Designing an antibody Fv against a Methanospirillum protein adenylyltransferase

A methionine sits in the middle of this site, on a target helix that also presents a tyrosine, a histidine and a phenylalanine. Beside the helix lie a strand and a nonpolar patch.

Target sequence: MKQENLPKLNKKVISHLSTIQKACTRHRVEKLAVFGSVLTEKGNPGDIDILVTFHDMDPVQYMHEYFGLESALEKIFNLPIDLVEENAIRNPVFREIIAESSIIVYAST

Starting design: VH: EVQLVESGGGLVQPGGSLRLSCAASGFTIGDYFMNWVRQAPGKGLEWVSYIMRGQGGAYYADSVKGRFTISRDNAKNSLYLQMNSLRAEDTAVYYCARFDSIQYEGYPYALFTYWGQGTLVTVSS VL: DIVMTQSPLSLPVTPGEPASISCRSSQSLLNPDGLSYLDWYLQKPGQSPQLLIYLASNRASGVPDRFSGSGSGTDFTLKISRVEAEDVGVYYCMQHSSTFTFGQGTRLEIK

Modelled complex:
């Protein structure tokens, strides 16, 4: 959605954008953003840091979609995924850092 | 060897509060979804709550939502359940349990594989 | 909410004989992947629950092959081909297609 953010994304994210968005649709994701080292073109991260918001679900459906999305993204990137739910962040310093630095890659309408 | 040891159970009056602990050994508690499951005397099992691994959130059964809070202290490798506004129907043995994710035909599937011995909470006037 | 109903609630069995436990759900447990999200647990006397069967029919690690599970959708069965003394306890089915719901349990006893 935001054109100014696309040049800042790692090429691995950009090259898989369509597949990432399909995984988000399948796993009931409302919004997905990347943060951390994947935000640099020169970054070669040991994992991919993902900020996610899911649509409302019961706790078991949420658990299944969490593991399903994590597994799908691990297959896409061939790297470990650090999947963080935005609404569950308790550390206010961490929340502020992520809010300032994350780039949205998927949002449902 | 994975071990989970619950403590903190006891007798409490209706409306009271109690904090349960679960000490984990043989694994890092922050790497797993951790759960509380309870069993009323002479009754079956009821899931209470889980907390996600890492910096993830917490989820609750409708019967305890708003009254119970699950939390984790990674430095002590321990899980907690803060129980407020306790009711007689909260009387149960409370188990700490770990989810393990397995791969079934390429898909992840979560299972309750490790359980503690339980701690008894009695809510009575 | 999904209701899980087990039968029988009490199951006396002579050692060496087969046993069969039924579990029914009020709604289909089939998920879009075609799998039924139903697991079986055993709680031996004085112990915490232990996993026996996952996804209706798969034995958990270390579970003897005399235990088998079957069924799909709404009707599920746990069978023990030859009951041994160590098999006594309460057997629970548990669904996790929507929330976590355990059956009320089946108490298996020798004799």
């Amino acid at each position: 959605m935001k054109q100014e953010n696309l040049p800042k994304l790692n090429k691995k994210v950009i090259s898989h954008l369509s597949t990432i968005q399909k995984a988000c649709t399948r796993h009931r994701v409302e919004k997905l953003a990347v943060f951390g080292s994947v935000l640099t073109e020169k970054g070669n991260p040991g994992d991919i840091d993902i900020l996610v918001t899911f649509h409302d679900m019961d706790p078991v459906q949420y658990m299944h979609e969490y593991f399903g999305l994590e597994s799908a993204l691990e297959k896409i990137f061939n790297l470990p995924i650090d999947l963080v739910e935005e609404n569950a962040i308790r550390n206010p310093v961490f929340r502020e850092i992520i809010a300032e630095s994350s780039i949205i890659v998927y949002a449902s309408t | 060897e994975v071990q989970l040891v619950e403590s903190g159970g006891g007798l409490v009056q209706p409306g009271g509060s109690l904090r349960l602990s679960c000490a984990a050994s043989g694994f890092t508690i922050g790497d797993y979804f951790m759960n509380w499951v309870r069993q009323a005397p002479g009754k079956g099992l009821e899931w209470v709550s889980y907390i996600m691994r890492g910096q993830g959130g917490a989820y609750y059964a409708d019967s305890v939502k708003g009254r119970f809070t699950i939390s984790r202290d990674n430095a002590k490798n321990s899980l907690y359940l803060q129980m407020n506004s306790l009711r007689a129907e909260d009387t149960a043995v409370y188990y700490c349990a770990r989810f393990d994710s397995i791969q079934y035909e390429g898909y992840p599937y979560a299972l309750f594989t490790y359980w503690g011995q339980g701690t008894l909470v009695t809510v009575s006037s | 909410d999904i209701v899980m109903t087990q039968s029988p609630l009490s199951l006396p069995v002579t050692p060496g004989e087969p046993a069969s436990i039924s579990c029914r759900s009020s709604q289909s447990l089939l998920n879009p992947d075609g799998l039924s999200y139903l697991d079986w647990y055993l709680q031996k006397p004085g112990q915490s629950p232990q996993l026996l069967i996952y996804l209706a029919s798969n034995r958990a690690s270390g579970v003897p092959d005399r235990f088998s599970g079957s069924g799909s959708g709404t009707d599920f069965t746990l069978k023990i081909s030859r009951v041994e003394a160590e098999d006594v306890g309460v057997y629970y089915c548990m669904q996790h297609s929507s929330t976590f719901t355990f059956g009320q349990g089946t108490r298996l006893e020798i004799k």

All structures and binding effects described here come from computation, and none has been measured. Numbering is sequential along each chain. Antibody residues are marked heavy or light, and all others belong to the target.

At the start, heavy F33, Y50 and F99 and light F100 surround that methionine, M63. Each design mutates the reference, meaning the best design so far, and is compared with it.

Design 1. What does heavy Q55I do in CDR-H2? Prediction: It gives a better predicted binder, which becomes the reference. The glutamine packs only against F94, whereas isoleucine also reaches V84 and I89. Backbone hydrogen bonds form from heavy I55 and G57 to E85. A branched hydrocarbon probably suits this nonpolar patch better than an amide does.

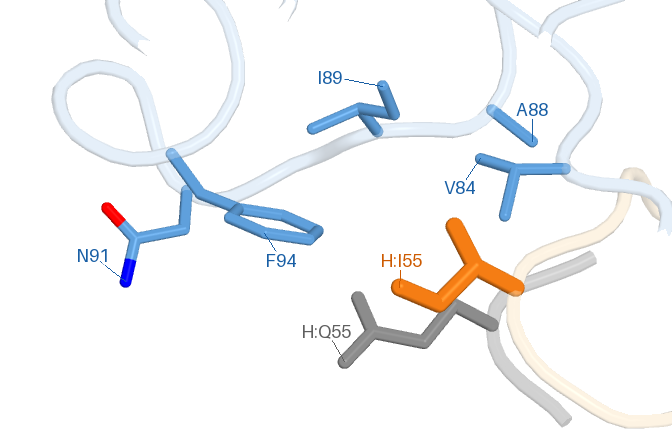
Heavy Q55I beside V84, I89 and F94, with the old side chain gray, the new one orange and target residues blue. Each close-up shows one of several predicted models, with close polar atoms joined by dashes; the description keeps to bonds found in a majority of the models.

Design 2. How does heavy Y107R + light Y37V + light F100L fare? Prediction: This is a much poorer predicted binder. Light 37 in CDR-L1 goes from packing on H64 to grazing it, and light 100 in CDR-L3 trades packing on V60 and M63 for a faint touch of V60. Heavy 107 in CDR-H3, previously without steady contact, only brushes K75. Shrinking two aromatic contacts may be costly, but no mutation is isolated.

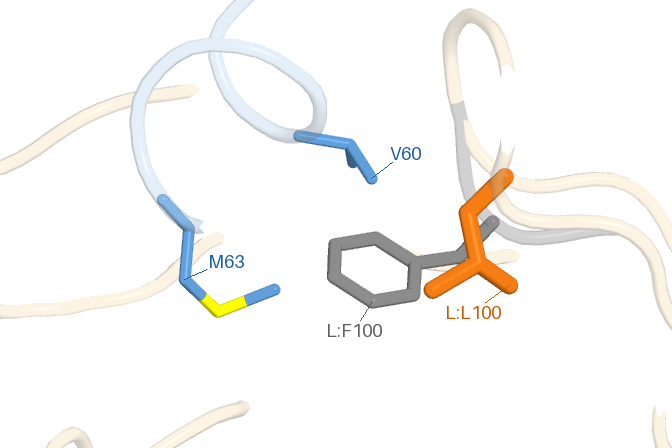
Light F100L near V60 and M63.

Design 3. What follows from light H96Q in CDR-L3? Prediction: The result is a far poorer predicted binder. Glutamine still packs against H64 and hydrogen-bonds to it, but a backbone hydrogen bond is lost. In CDR-H3, heavy G106 releases K75 and heavy P108 leaves S71. These changes do not clearly explain so large a drop.

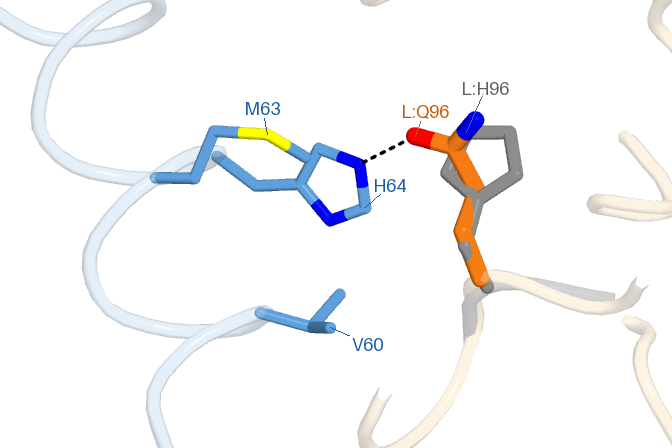
Light H96Q with V60, M63 and H64.

Design 4. What happens with heavy G57P in CDR-H2? Prediction: Proline makes a poorer predicted binder. The glycine's backbone hydrogen bond to E85 gives way to glancing contact with E85 and A88, and heavy Y59 also loses its bond to E85. Proline lacks a backbone NH and restricts the loop's shape, which may hinder its fit along the strand.

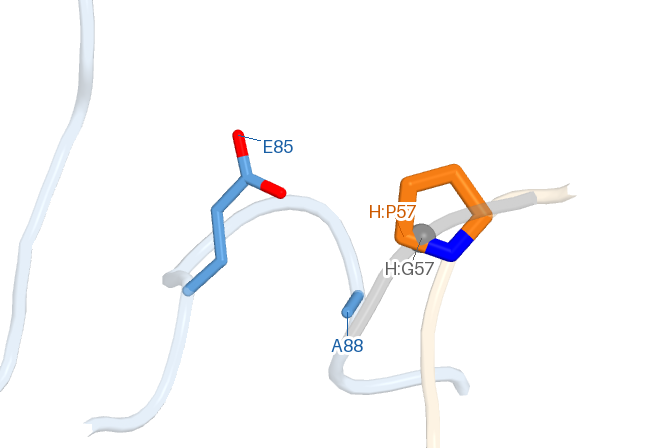
Heavy G57P next to E85 and A88.

Design 5. What comes of heavy Y50F + G57A + G106W? Prediction: Together they yield a much poorer predicted binder. Without its hydroxyl, heavy 50 in CDR-H2 loses its hydrogen bonds to the helix backbone and its packing on P59, keeping only M63. Heavy 57 and 106 exchange backbone bonds to E85 and K75, respectively, for marginal contacts. Any of these losses could contribute.

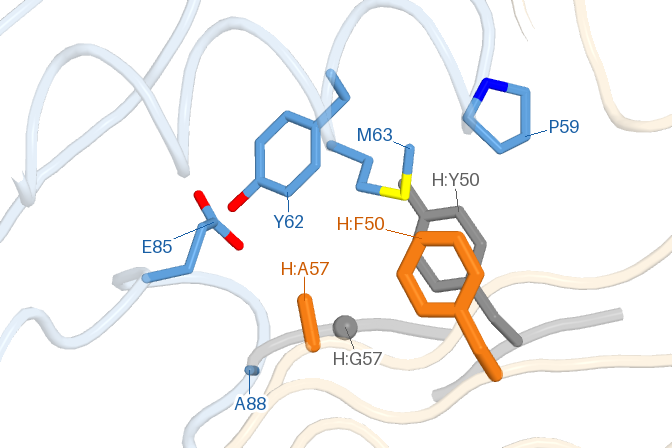
Heavy Y50F and G57A with P59, M63, E85 and A88.

Design 6. How does heavy P108L affect the design? Prediction: It is a far poorer predicted binder. The proline rests against F67 and S71, while the leucine variant has no reliably modelled pose. Proline's compact ring may hold CDR-H3 in shape against the helix, though there are no new contacts to check this against.

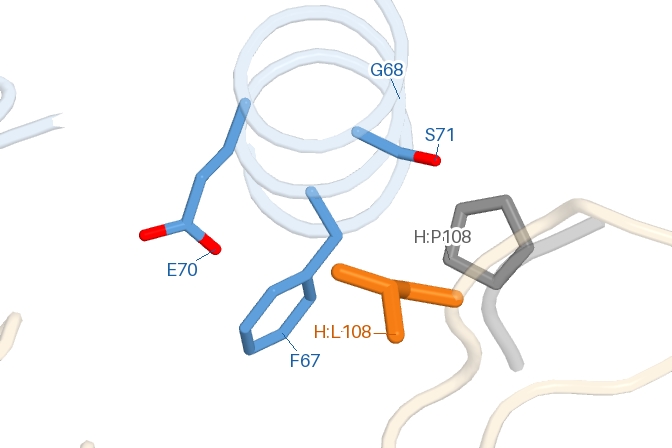
Heavy P108L near F67 and S71.

Design 7. What is the effect of heavy I55L? Prediction: Leucine gives a poorer predicted binder. It keeps V84 and F94 but misses I89, and both CDR-H2 backbone bonds to E85 disappear. The two side chains are isomers, so shape seems to matter here as well as hydrophobicity. Isoleucine's branch near the backbone favors an extended, strand-like conformation.

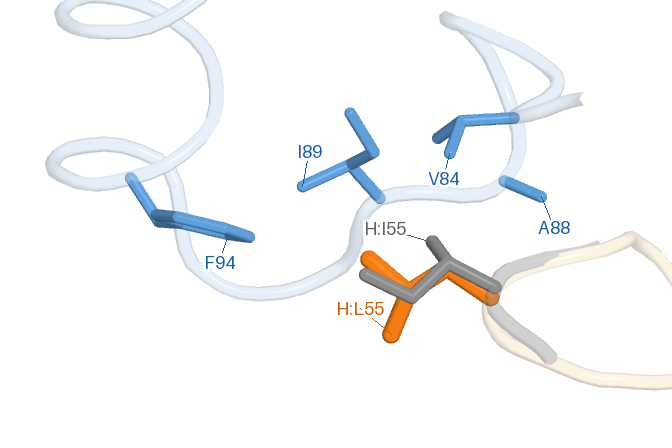
Heavy I55L among V84, A88, I89 and F94.

Design 8. And heavy Y107L? Prediction: This is a comparable predicted binder, and the reference stays. Neither tyrosine nor leucine makes steady contact with the target, which probably explains why this CDR-H3 position tolerates the swap.

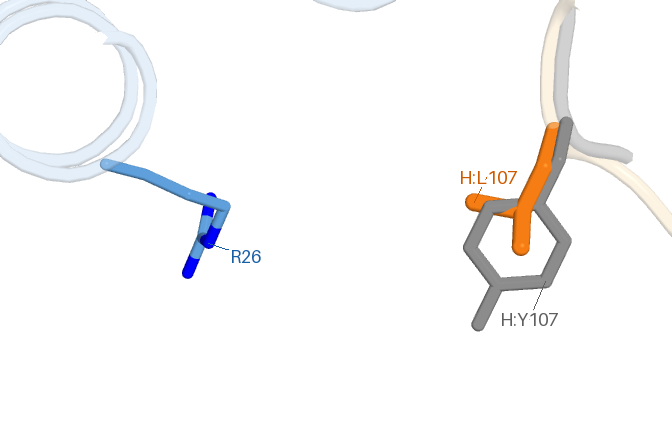
Heavy Y107L, shown with R26.

Design 9. What does light H96S do? Prediction: A poorer predicted binder results. Serine retains the backbone hydrogen bond to H64 but loses histidine's side-chain bond and packing there. It may be too short to engage the target's ring. Glutamine reaches H64 yet fares worse still in design 3, so reach cannot be the whole explanation.

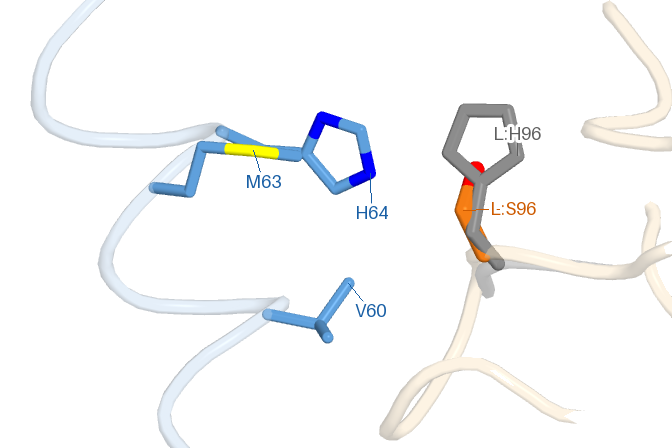
Light H96S with V60, M63 and H64.

Design 10. How does heavy F99I fare in CDR-H3? Prediction: It is a better predicted binder and is carried forward alongside heavy I55. Phenylalanine packs on M63 alone, while isoleucine contacts both M63 and F67. The smaller, branched side chain may settle more easily against these nonpolar residues, one helical turn apart.

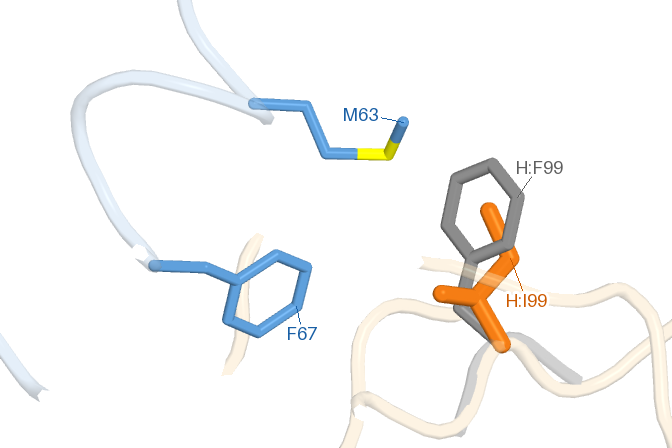
Heavy F99I against M63 and F67.

Design 11. What follows from heavy R53W + heavy G56F + light Y37Q? Prediction: The combination is a much poorer predicted binder. In CDR-H2, heavy W53 keeps the contacts with Y66 but, being uncharged, loses the salt bridge to E70. Heavy F56 packs on V84 and A88, which glycine hardly reaches, while heavy I55 loses both and its bond to E85, suggesting crowding. Light 37 swaps packing on H64 for a hydrogen bond. The individual effects cannot be separated.

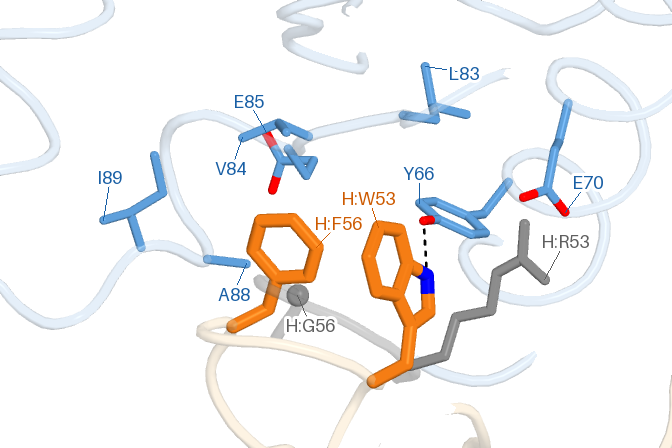
Heavy R53W and G56F with Y66, E70, V84 and A88.

Design 12. What happens with heavy Y50L? Prediction: Leucine leaves a far poorer predicted binder, with no dependable pose. Tyrosine packs on P59 and M63 and hydrogen-bonds to the P59 backbone. Leucine offers neither the ring nor the hydroxyl, so this pairing of packing and polar contact probably helps anchor the antibody.

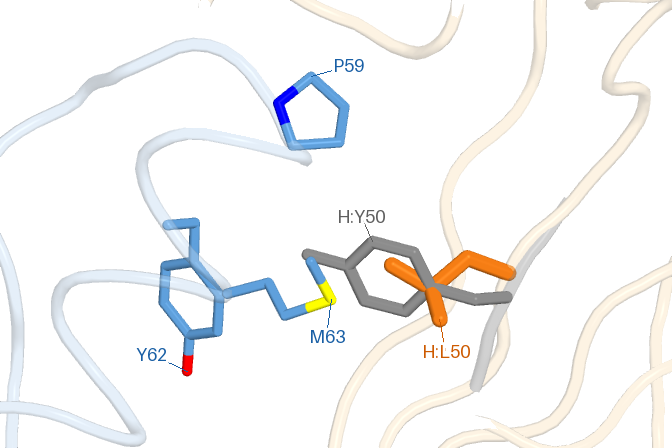
Heavy Y50L near P59, Y62 and M63.

Design 13. What comes of heavy Y50T + R53Y + G57W? Prediction: This is a much poorer predicted binder, and its placement on the target is uncertain. The mutations replace residues that contact P59 and M63, Y66 and E70, and E85, respectively. Losing heavy Y50 could be enough, given design 12, but the other two may contribute.

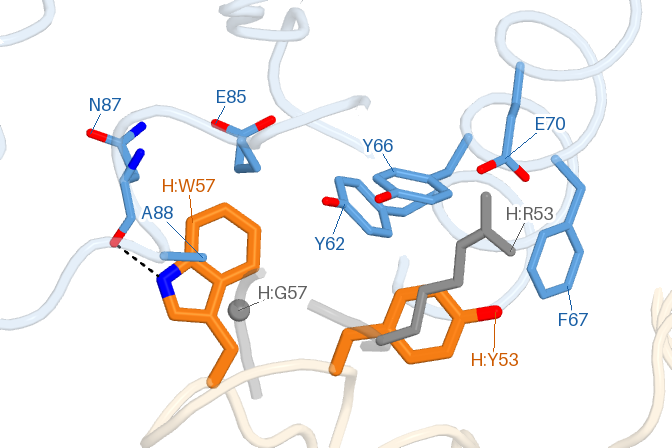
Heavy R53Y and G57W with Y66, E70, E85 and A88.

Design 14. What does heavy S101K do in CDR-H3? Prediction: It makes an equivalent predicted binder and is not kept. Lysine preserves serine's packing on F67, adding salt bridges to E70 and E74 and a hydrogen bond to S71. Meanwhile heavy R53 loses Y66 and heavy I55 loses A88. Those losses, or the cost of stripping water from charged groups, may cancel the gains.

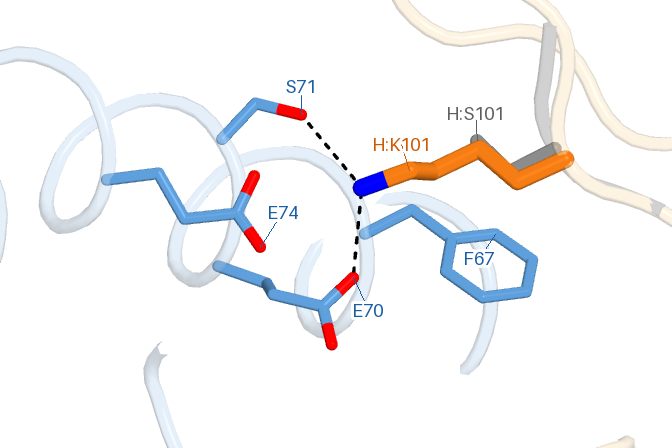
Heavy S101K with F67, E70, S71 and E74.

Design 15. How does heavy G57L fare? Prediction: As a predicted binder it is about level with the reference, which stays. Leucine packs on E85 and A88, but heavy 55 and 57 both lose their backbone bonds to E85. The packing may compensate, as proline's faint contacts in design 4 apparently do not.

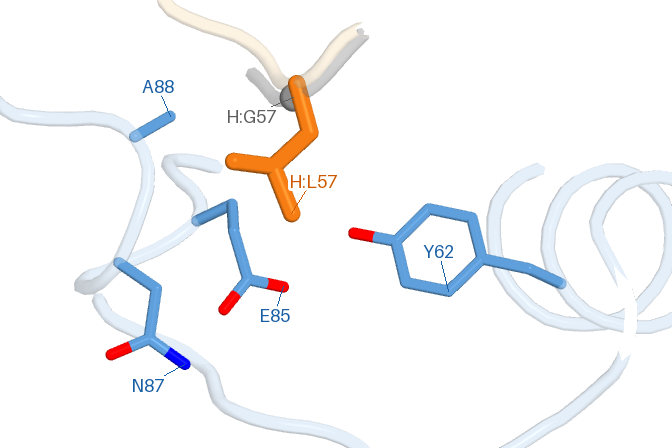
Heavy G57L beside E85 and A88.

Design 16. What is the effect of heavy M52A + heavy R53K + light H96Q? Prediction: This is a better predicted binder and becomes the reference. In CDR-H2, alanine gives up methionine's packing on Y66. Lysine keeps arginine's salt bridge to E70 and packing on Y66, but not its hydrogen bond. Light Q96 trades a backbone bond to H64 for side-chain bonding and packing, and heavy I99 loses F67. The contacts neither explain the gain nor single out a mutation. Since light H96Q alone is strongly unfavorable in design 3, its effect may depend on the surrounding residues.

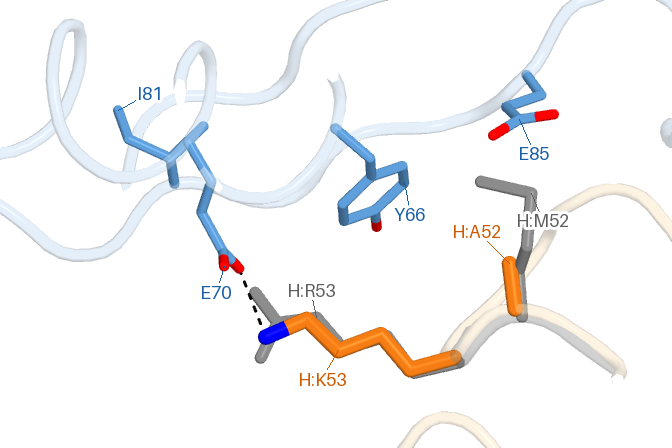
Heavy R53K and M52A near Y66, E70 and E85.

Design 16 is the best overall, carrying heavy M52A + R53K + Q55I + F99I and light H96Q. It is a far better predicted binder than the starting design, and its interface is modelled with confidence.

Final design: VH: EVQLVESGGGLVQPGGSLRLSCAASGFTIGDYFMNWVRQAPGKGLEWVSYIAKGIGGAYYADSVKGRFTISRDNAKNSLYLQMNSLRAEDTAVYYCARIDSIQYEGYPYALFTYWGQGTLVTVSS VL: DIVMTQSPLSLPVTPGEPASISCRSSQSLLNPDGLSYLDWYLQKPGQSPQLLIYLASNRASGVPDRFSGSGSGTDFTLKISRVEAEDVGVYYCMQQSSTFTFGQGTRLEIK

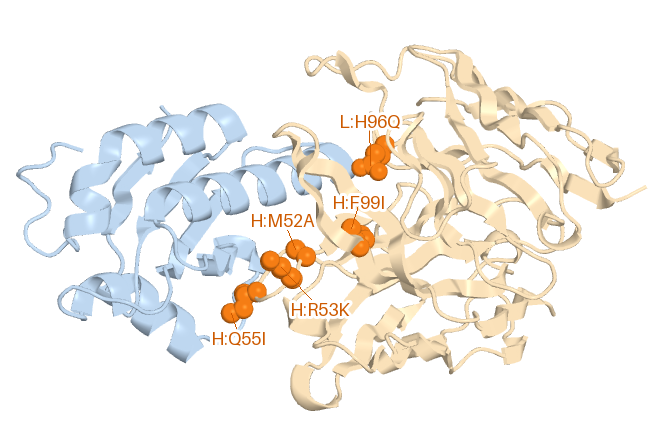
The whole final complex, with the target pale blue, the antibody pale orange and side chains that differ from the start as orange spheres.

What does this target want from a binder? The predictions favor nonpolar packing around M63, with isoleucine at heavy 99, tyrosine at heavy 50 to bond to the P59 backbone as well, and proline at heavy 108 against F67. At the V84, I89 and F94 patch, they favor isoleucine at heavy 55 over glutamine or leucine.

The best design also keeps a positive charge at heavy 53 facing E70, and aromatic rings at heavy 33, light 37 and light 100, though none of these is tested alone. Light 96 meets H64 with histidine or, in the final combination only, glutamine.

The predictions argue against leucine at heavy 50 or 108, proline at heavy 57 and serine at light 96. Extra salt bridges from heavy 101, or leucine at heavy 57 or 107, bring no predicted gain.